User: The target is an RNA polymerase sigma factor 70 region 4 type 2 domain-containing protein from Alphaproteobacteria.

Target sequence: MLSALNEFNVRPTDTFKITGSGGVVSIHKTKKDGRVESLRVRANGSFQQATRFDPSQISIIERRELEVGMYASGLSQAEIADLLGISQATVSLDLRKAKKR

Starting antibody Fv, numbered sequentially along each chain: VH: EVQLQESGPSLVKPSQTLSLTCSVTGDSITSNYWSWIRKFPGNKLEYMGYISDSGDTYYHPSLKSRISITRDTSKNQHYLQLSSVTTEDTATYYCANTQRGYWGEGTLVTVSA VL: DIVLTQSPATLSVTPGDSVSLSCRASQSISLQLHWYQQKSHESPRLLIKYVMASASGIPSRFSGSGSGTDFTLSINSVETEDFGMYFCQQSKSKNLTFGGGTKLEIK

Predicted complex (target, then binder):
Amino acid sequence: MLSALNEFNVRPTDTFKITGSGGVVSIHKTKKDGRVESLRVRANGSFQQATRFDPSQISIIERRELEVGMYASGLSQAEIADLLGISQATVSLDLRKAKKR
Amino acid sequence: EVQLQESGPSLVKPSQTLSLTCSVTGDSITSNYWSWIRKFPGNKLEYMGYISDSGDTYYHPSLKSRISITRDTSKNQHYLQLSSVTTEDTATYYCANTQRGYWGEGTLVTVSA
Amino acid sequence: DIVLTQSPATLSVTPGDSVSLSCRASQSISLQLHWYQQKSHESPRLLIKYVMASASGIPSRFSGSGSGTDFTLSINSVETEDFGMYFCQQSKSKNLTFGGGTKLEIK
Repeated sequence: MLSALNEFNVRPTDTFKITGSGGVVSIHKTKKDGRVESLRVRANGSFQQATRFDPSQISIIERRELEVGMYASGLSQAEIADLLGISQATVSLDLRKAKKR
Repeated sequence: EVQLQESGPSLVKPSQTLSLTCSVTGDSITSNYWSWIRKFPGNKLEYMGYISDSGDTYYHPSLKSRISITRDTSKNQHYLQLSSVTTEDTATYYCANTQRGYWGEGTLVTVSA
Repeated sequence: DIVLTQSPATLSVTPGDSVSLSCRASQSISLQLHWYQQKSHESPRLLIKYVMASASGIPSRFSGSGSGTDFTLSINSVETEDFGMYFCQQSKSKNLTFGGGTKLEIK
């Protein structure tokens, strides 16, 4: 865990969130330009997985569709927010706008 | 706990209509989307279509001329009909809710003369 | 249709090994990639949704990564119960498609 966190090169303009469960640490780092880098590592640092989300590759309509699907599949609004690098309030608003149909 | 169970004939003759029932317990079929998916010999999975919470349907274009998915909300069941079957329709048929990961046990349907 | 190509077709391992299974999409599917396990004579079991999110009750040794077109399912320290077929599935299109599968078998 500590060695993996040392490799997590945080810049002054980055934001990040760390969560842990079952010996696995999940790290979500949001770059200044909105790109999200998500890391999943074992606490001893022996295993790393990385996922990236680039908001510039989808429209706001596509983002809302992704959020609706994620929520319907059982992800919490907090989990959705972390994966997409947006606030939970934004997720709540997006989901509410989708329900107006 | 949500459970899905497929039922129907295991043997169908070519040119006939394959008819299957999915019985759902533990959830209302008007609260979710319900899909039919089949697995061919050789482990190839094919998505066939769905019926939505409102009763609207969607069918894979390759099947659209032959497929019908309907429901009976009072029985909490949905149904698959596939017309004009051939031996290439031999597969294990599943009903599922893919968003939640609920799958029935599957039922093997053999199309043979 | 969006084509999902899984590799390798077969992966022979000893329990305790760590393995990675690949899924490549013919076009970007963003985060809309999911993983299933199917053991002999069983129904598909959802393992991972939206690339990284574990389904309910899935052991932590299963993890997913990737983005866009290239995705990986990893199993840390394979257990004897893990042998079977693994499928990736995309939900970017209403025409849901599955990969051809990877068979995980005992060496």

Reply: All structures and effects on binding here are computed predictions, not measurements.

User: Label the VL K49R + VL Y50S variant as gain, loss or neutral for binding.

Reply: A large predicted loss. In the starting design, framework residue VL K49 hydrogen-bonds to the target's S73 backbone and touches L75. VL Y50, in CDR-L2, lies against target L66, G69, M70 and L75 and hydrogen-bonds to the G69 and M70 backbone. The variant has no reliable placement, plausibly because serine cannot fill the ring's space, though arginine may contribute.

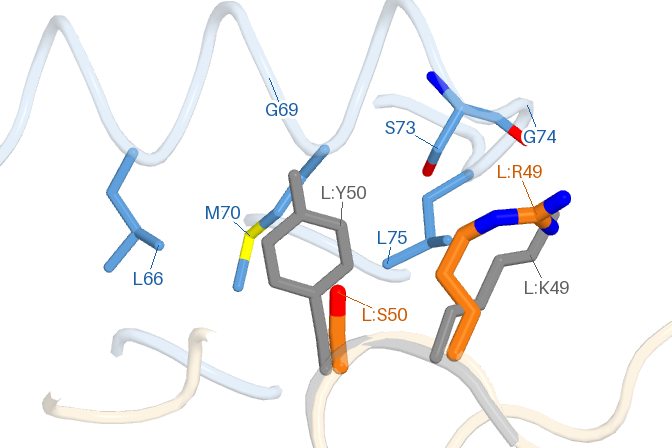
VL K49R + VL Y50S overlaid on the earlier pose near target G69, M70 and S73, with old side chains gray, new ones orange and target residues blue. Dashes in these pictures mark polar contacts in a single prediction; the description keeps to bonds found in a majority of the models.

User: Would VH Q99S + VH R100V + VL K49Y be a stronger or weaker candidate?

Reply: Much weaker, the predictions suggest. In CDR-H3, VH Q99 grazes target A72 and S73, and VH R100 rests on S73. The variant shortens both, removes the positive charges at VH 100 and VL 49, and docks in no dependable way. No single substitution can be blamed.

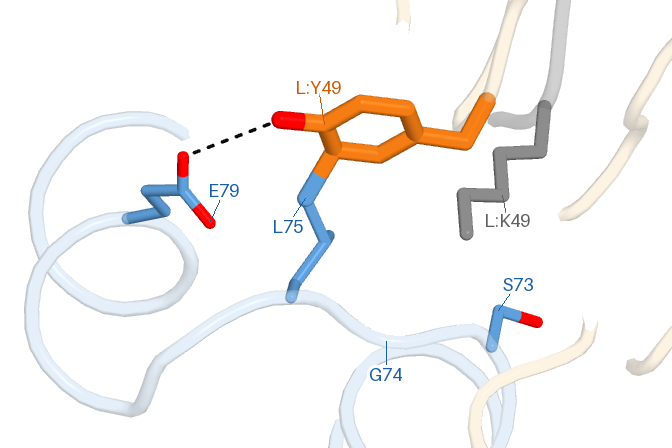
VL K49Y beside target S73, G74 and L75.

User: Does binding get worse or better with VH R100E?

Reply: Far worse, by prediction. This substitution alone replaces the arginine against target S73 and leaves the complex uncertain. S73 lies at a helix end, where exposed backbone carbonyls may welcome a positive side chain and repel glutamate.

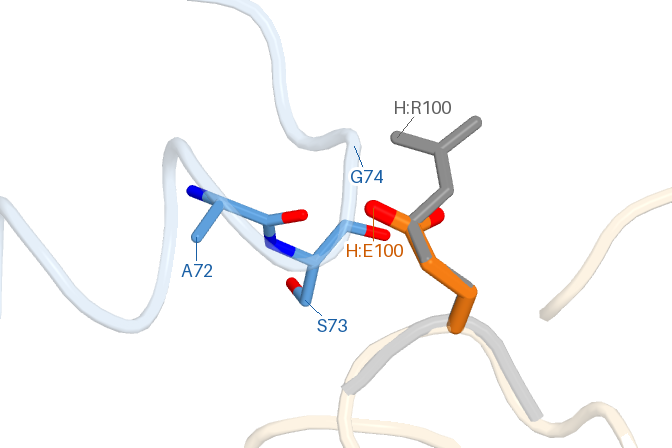
VH R100E overlaid on the earlier pose near target A72 and S73.

User: Does VH Q99K + VL M52Q + VL A53V hold the target more firmly than the best design so far?

Reply: No, much less firmly in the model, with no clear binding arrangement. VL M52 originally lies on target strand residues S38 and T51, and VL A53 meets L75. Glutamine is more polar than methionine, valine is bulkier than alanine, and VH K99 adds charge at the interface's edge. Any of these could matter.

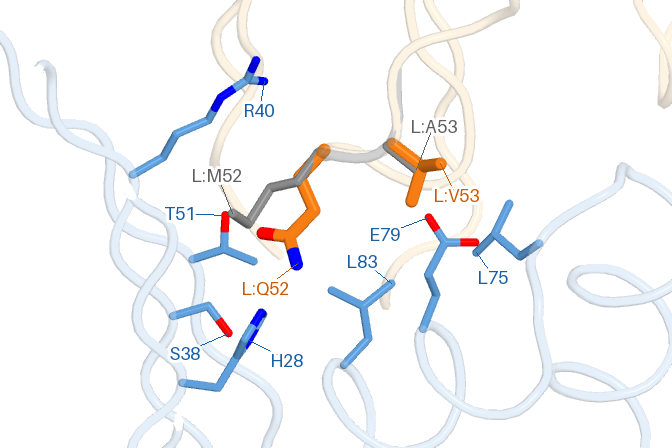
VL M52Q + VL A53V overlaid on the earlier pose near target S38, T51 and L75.

User: Is binding gained or reduced with VL Y50I + VL K92Y?

Reply: Sharply reduced, according to the prediction, which finds no convincing fit. Isoleucine lacks the hydroxyl that VL Y50 offers the target's helix backbone, and tyrosine cannot reproduce the salt bridge from VL K92, in CDR-L3, to target E62. Their effects cannot be separated.

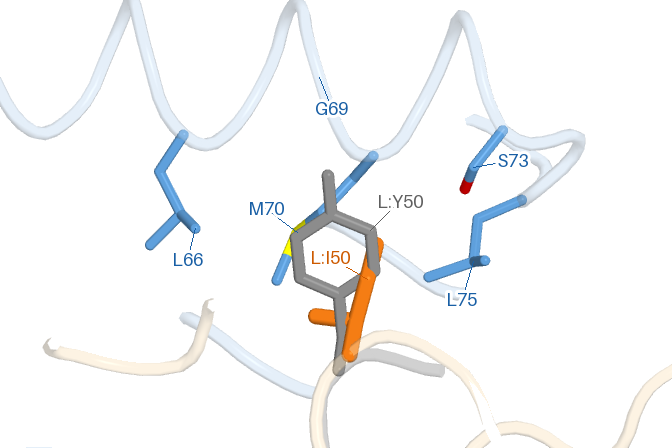
VL Y50I overlaid on the earlier pose near target L66, G69 and M70.

User: Does VL Q32L + VL K49L + VL V51L improve binding, or is it a liability?

Reply: It's a predicted liability. VL Q32, in CDR-L1, normally touches target L66, and VL V51 touches T51. Leucine might seem suited to such surfaces, but at VL 49 it has no side-chain donor for the target's S73 backbone. The new contacts are too uncertain to interpret.

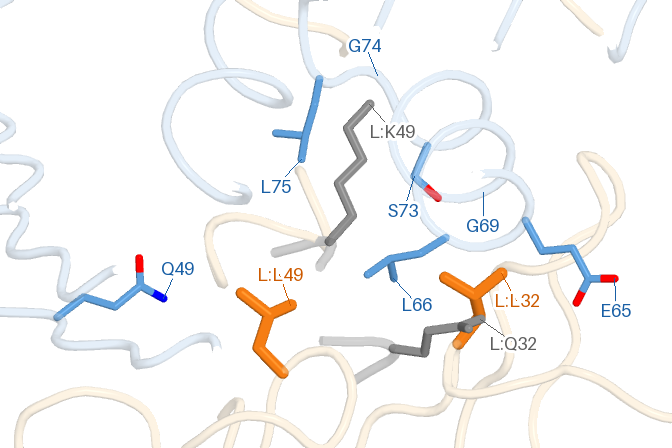
VL Q32L + VL K49L near target L66, S73 and L75.

User: Is VH R100K + VL Y50G a gain, a loss or neutral?

Reply: A large computed loss, without a trustworthy pose. Lysine preserves the charge beside target S73, whereas glycine removes the whole side chain lying across L66, G69 and M70. That makes VL Y50G the likelier cause, although the pair does not prove it.

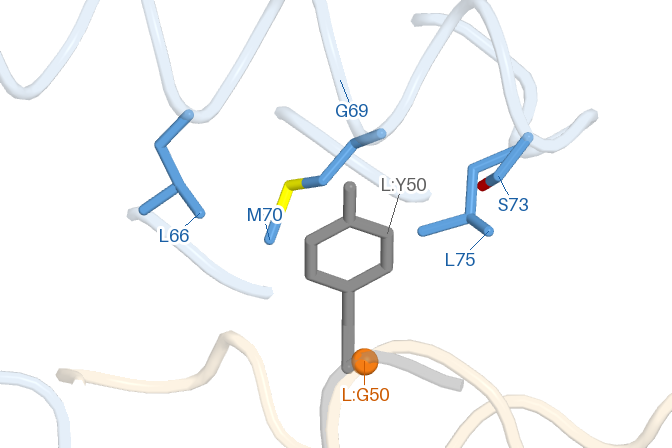
VL Y50G overlaid on the earlier pose near target L66, G69 and M70.

User: Would VH Q99Y + VH R100T make a stronger or weaker candidate?

Reply: A far weaker one in the prediction. A bulky ring replaces the glutamine skimming target A72 and S73, while a short, neutral threonine replaces the arginine. The antibody no longer settles into a clear position, perhaps through crowding, lost charge or both.

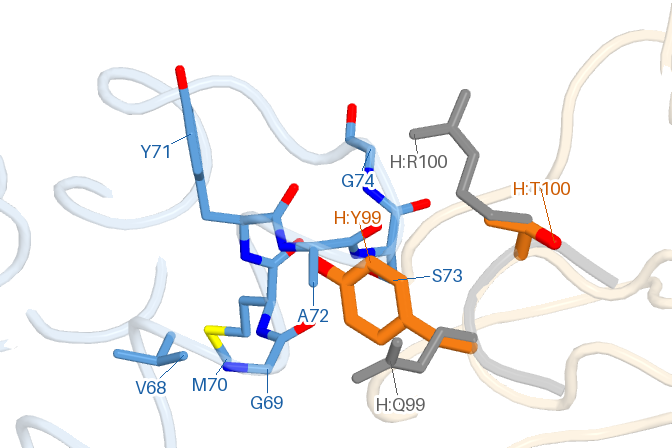
VH Q99Y + VH R100T overlaid on the earlier pose near target A72 and S73.

User: Is binding worse or better with VL S54Y?

Reply: Better, as predicted, so this becomes the best design so far. The CDR-L2 serine hardly reaches target R40, while tyrosine lies against it, as aromatic rings often do with arginine. The framework also readjusts: VL S60 hydrogen-bonds to target R42 and VL S67 to the R52 backbone, while VL G66 loses its backbone bond to A50. The gain may therefore extend beyond the ring's own contact.

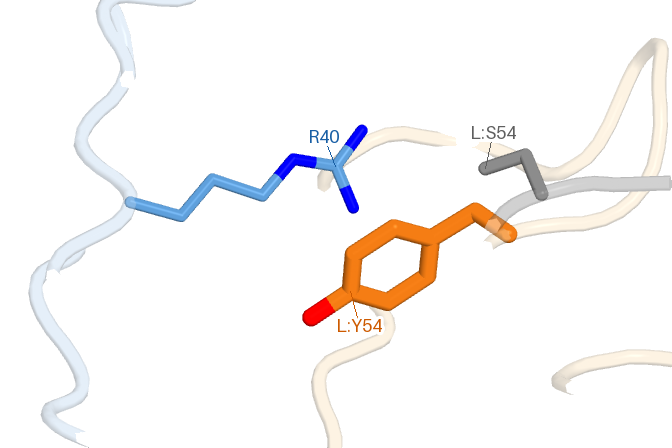
VL S54Y beside target R40.

User: Does adding VL Y50L leave the target bound more firmly?

Reply: No, it is expected to bind far less firmly. This isolates VL 50, and the defined complex disappears. Leucine remains hydrophobic, but the target's L66, G69 and M70 patch apparently needs tyrosine's flat ring, its backbone hydrogen bonding or both.

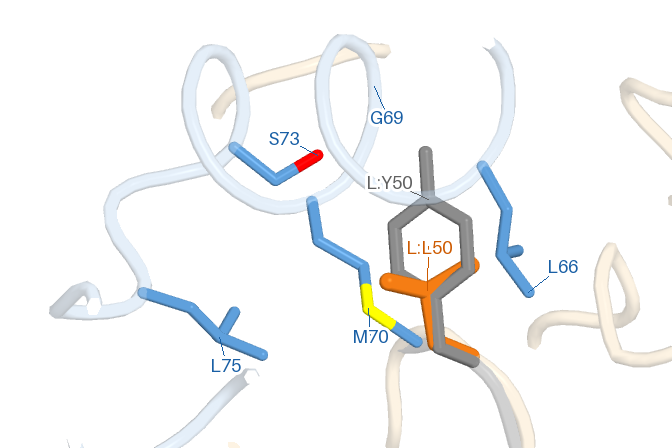
VL Y50L overlaid on the earlier pose near target L66, G69 and M70.

User: Is binding gained or reduced with VH R100Y + VL Y50D?

Reply: Greatly reduced in the model, with no credible docking. In the best design so far, VH R100 hydrogen-bonds to the target's A72 backbone as well as touching S73. The variant removes that positive side chain and puts a short acid against a largely nonpolar patch at VL 50. Either could be enough.

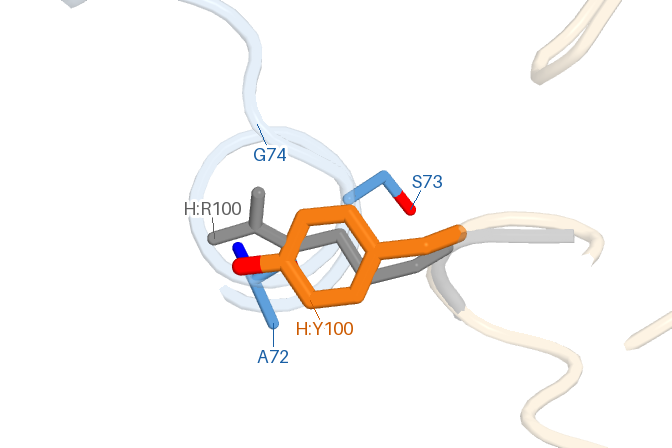
VH R100Y overlaid on the earlier pose near target A72 and S73.

User: Is VL Y54S + VL K92R an improvement or a liability?

Reply: Neither; it is predicted to be about neutral and is not carried forward. VL R92 keeps the salt bridge to target E62, while VL S54 gives up the R40 contact. The framework trades hydrogen bonds to target Q49 and R52 for bonds to the A50 backbone, which may compensate. VL Y54 thus looks dispensable in this combination.

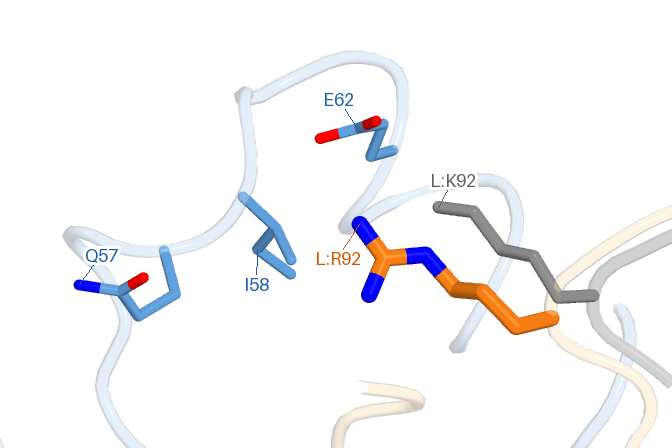
VL K92R near target E62.

User: Label VL S30N + VL L31I + VL A53T as gain, loss or neutral.

Reply: A predicted gain, giving a new best design so far. In CDR-L1, VL S30 only brushes target I58 and L66, but asparagine contacts F53 and D54 and hydrogen-bonds to the D54 backbone. VL I31 keeps leucine's contact with target F53 but not L66, and VL T53 still meets L75.

The pose also shifts: VL M52 gains a backbone bond to target R40, VL Y54 leaves R40, and VL Y50 loses its bond to G69. Asparagine's longer polar reach is an appealing explanation, but the credit belongs to the set.

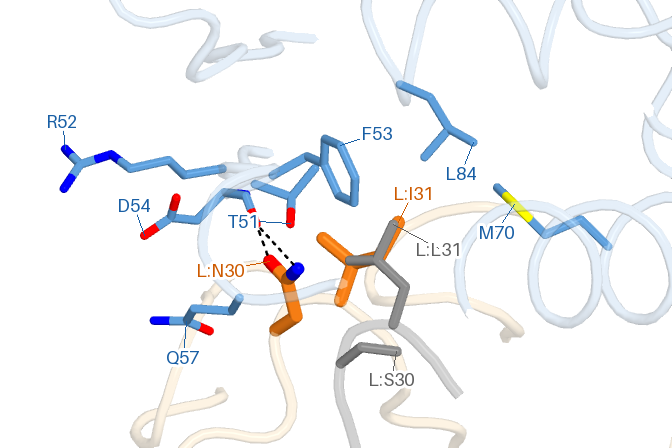
VL S30N + VL L31I near target F53 and D54.

User: Would VL S28K + VL T53V be a stronger or weaker candidate?

Reply: Much weaker, the model suggests, and its placement is unresolved. VL S28, in CDR-L1, hydrogen-bonds to target Q57, a spacing that long lysine may not suit. Valine resembles VL T53 beside target L75 but lacks its hydroxyl. Both variants containing VL V53 fare badly, though neither tests it alone.

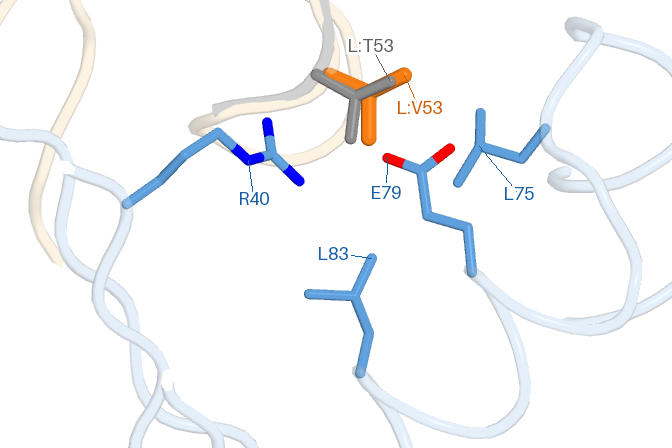
VL T53V overlaid on the earlier pose near target L75.

User: Does binding get worse or better with VH R100K + VL Y54S?

Reply: Better, the prediction indicates, and both substitutions carry forward. VH K100 retains arginine's charge and hydrogen bond to the target's A72 backbone. VL Y54, now resting on target Q49, reverts to a serine with no lasting contact. VL Y50 regains its bond to target G69, while VH Q99 loses a backbone bond to S73. These small exchanges do not clearly explain the gain.

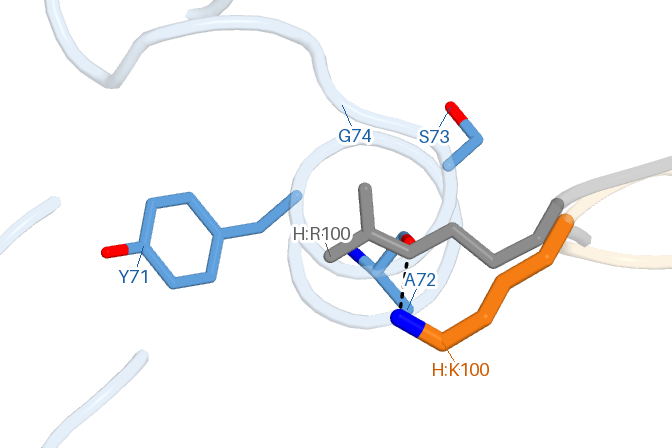
VH R100K near target A72 and S73.

User: Does VL N30D + VL I31A + VL Q32D bind more firmly than the best design so far?

Reply: No, far less firmly by prediction, and no dependable complex emerges. Aspartate at VL 30 lacks the amide donor and brings negative charge near target D54. Alanine offers less surface to target F53, and VL D32 puts an acid beside hydrophobic L66. All are plausible costs.

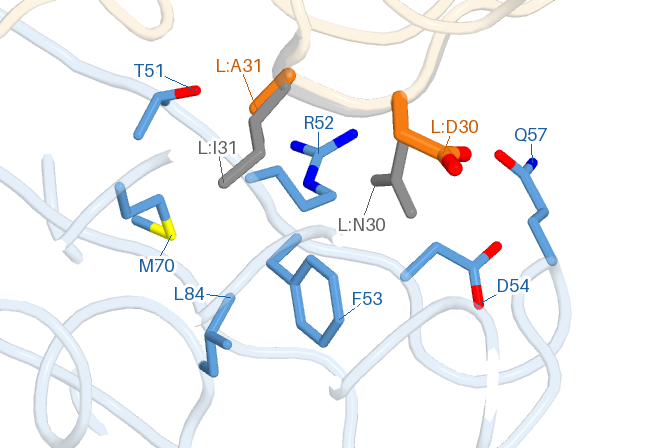
VL N30D + VL I31A overlaid on the earlier pose near target F53 and D54.

User: Is binding gained or reduced with VL S28Q + VL K49Y?

Reply: Reduced, in the model. VL Q28 still touches target Q57 but loses serine's hydrogen bond. VL Y49 preserves lysine's contacts with target S73 and L75, including the backbone bond, though not its charge. VH Q99 regains its bond to target S73, while VL Y50 loses the one to G69. The lost bonds or charge may outweigh that recovery.

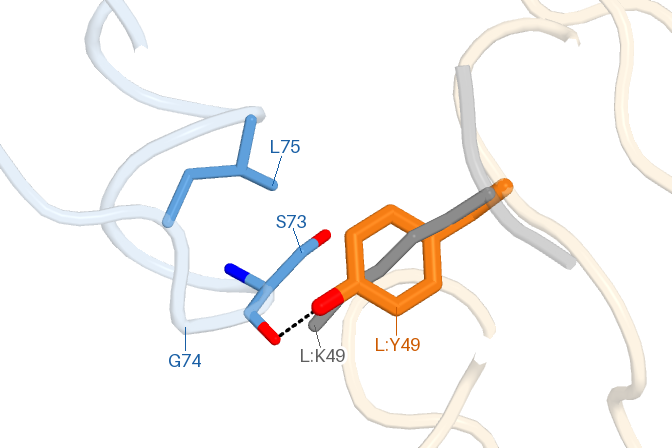
VL K49Y beside target S73 and L75.

User: Does VH K100L + VL S28N improve binding, or is it a liability?

Reply: A liability, as computed. VH L100 touches target S73 but cannot make lysine's hydrogen bond to the A72 backbone. VL N28 likewise touches target Q57 without serine's bond. Both exchange a hydrogen bond for simple contact, which probably explains the decline.

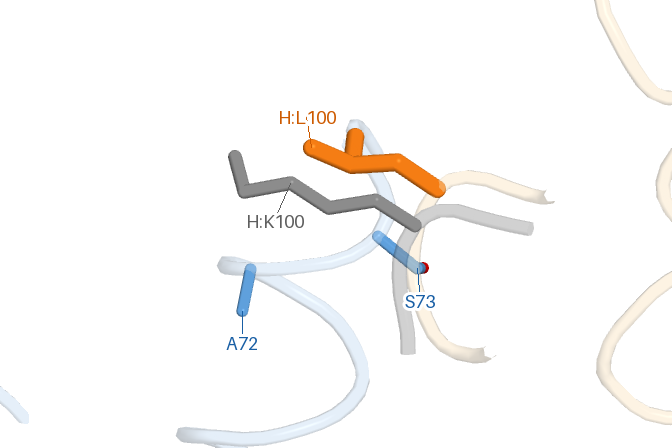
VH K100L near target A72 and S73.

User: Which design is best overall?

Reply: The one with VH R100K + VL S30N + VL L31I + VL A53T, with VL 54 back at serine. It is predicted to bind far better than the starting design, through a confidently modelled interface.

Its sequence: VH: EVQLQESGPSLVKPSQTLSLTCSVTGDSITSNYWSWIRKFPGNKLEYMGYISDSGDTYYHPSLKSRISITRDTSKNQHYLQLSSVTTEDTATYYCANTQKGYWGEGTLVTVSA VL: DIVLTQSPATLSVTPGDSVSLSCRASQSINIQLHWYQQKSHESPRLLIKYVMTSASGIPSRFSGSGSGTDFTLSINSVETEDFGMYFCQQSKSKNLTFGGGTKLEIK

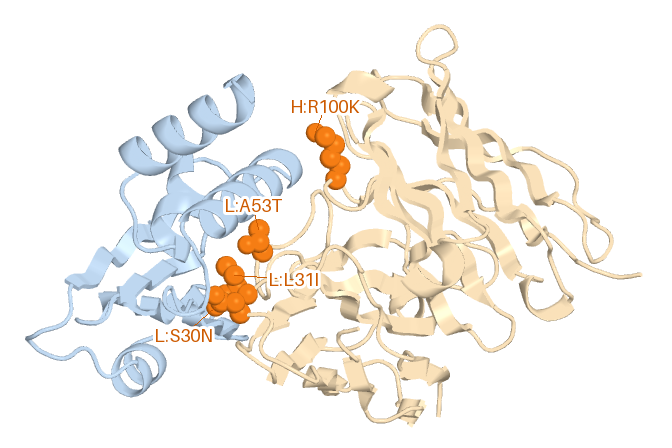
The final complex, with the target pale blue, the antibody pale orange and side chains differing from the start as orange spheres.

User: What does this target want from a binder?

Reply: The predictions favor an interface carried mostly by VL. Tyrosine at VL 50 covers target L66, G69 and M70 and bonds to the helix backbone; every variant replacing it fares far worse. Near that helix's end, they favor lysine at VL 49 and a positive side chain at VH 100, with lysine in the best design, bonding to the target's S73 and A72 backbone.

In CDR-L1, the favored combination is serine at VL 28 for target Q57, asparagine at VL 30 for the D54 backbone, isoleucine at VL 31 for F53 and glutamine at VL 32 for L66. VL T53 meets target L75, while VL V51, M52, S65 and G66 line the target's strands, largely through close fit and backbone bonds. VL 54 does not need a ring.

The clearest things to avoid are replacing VL Y50 and putting an acid at VH 100. Neutral residues at VH 100, replacements for VL K49, longer side chains at VL 28, acids at VL 30 and 32, and valine at VL 53 also look unfavorable, though that evidence comes only from combined substitutions.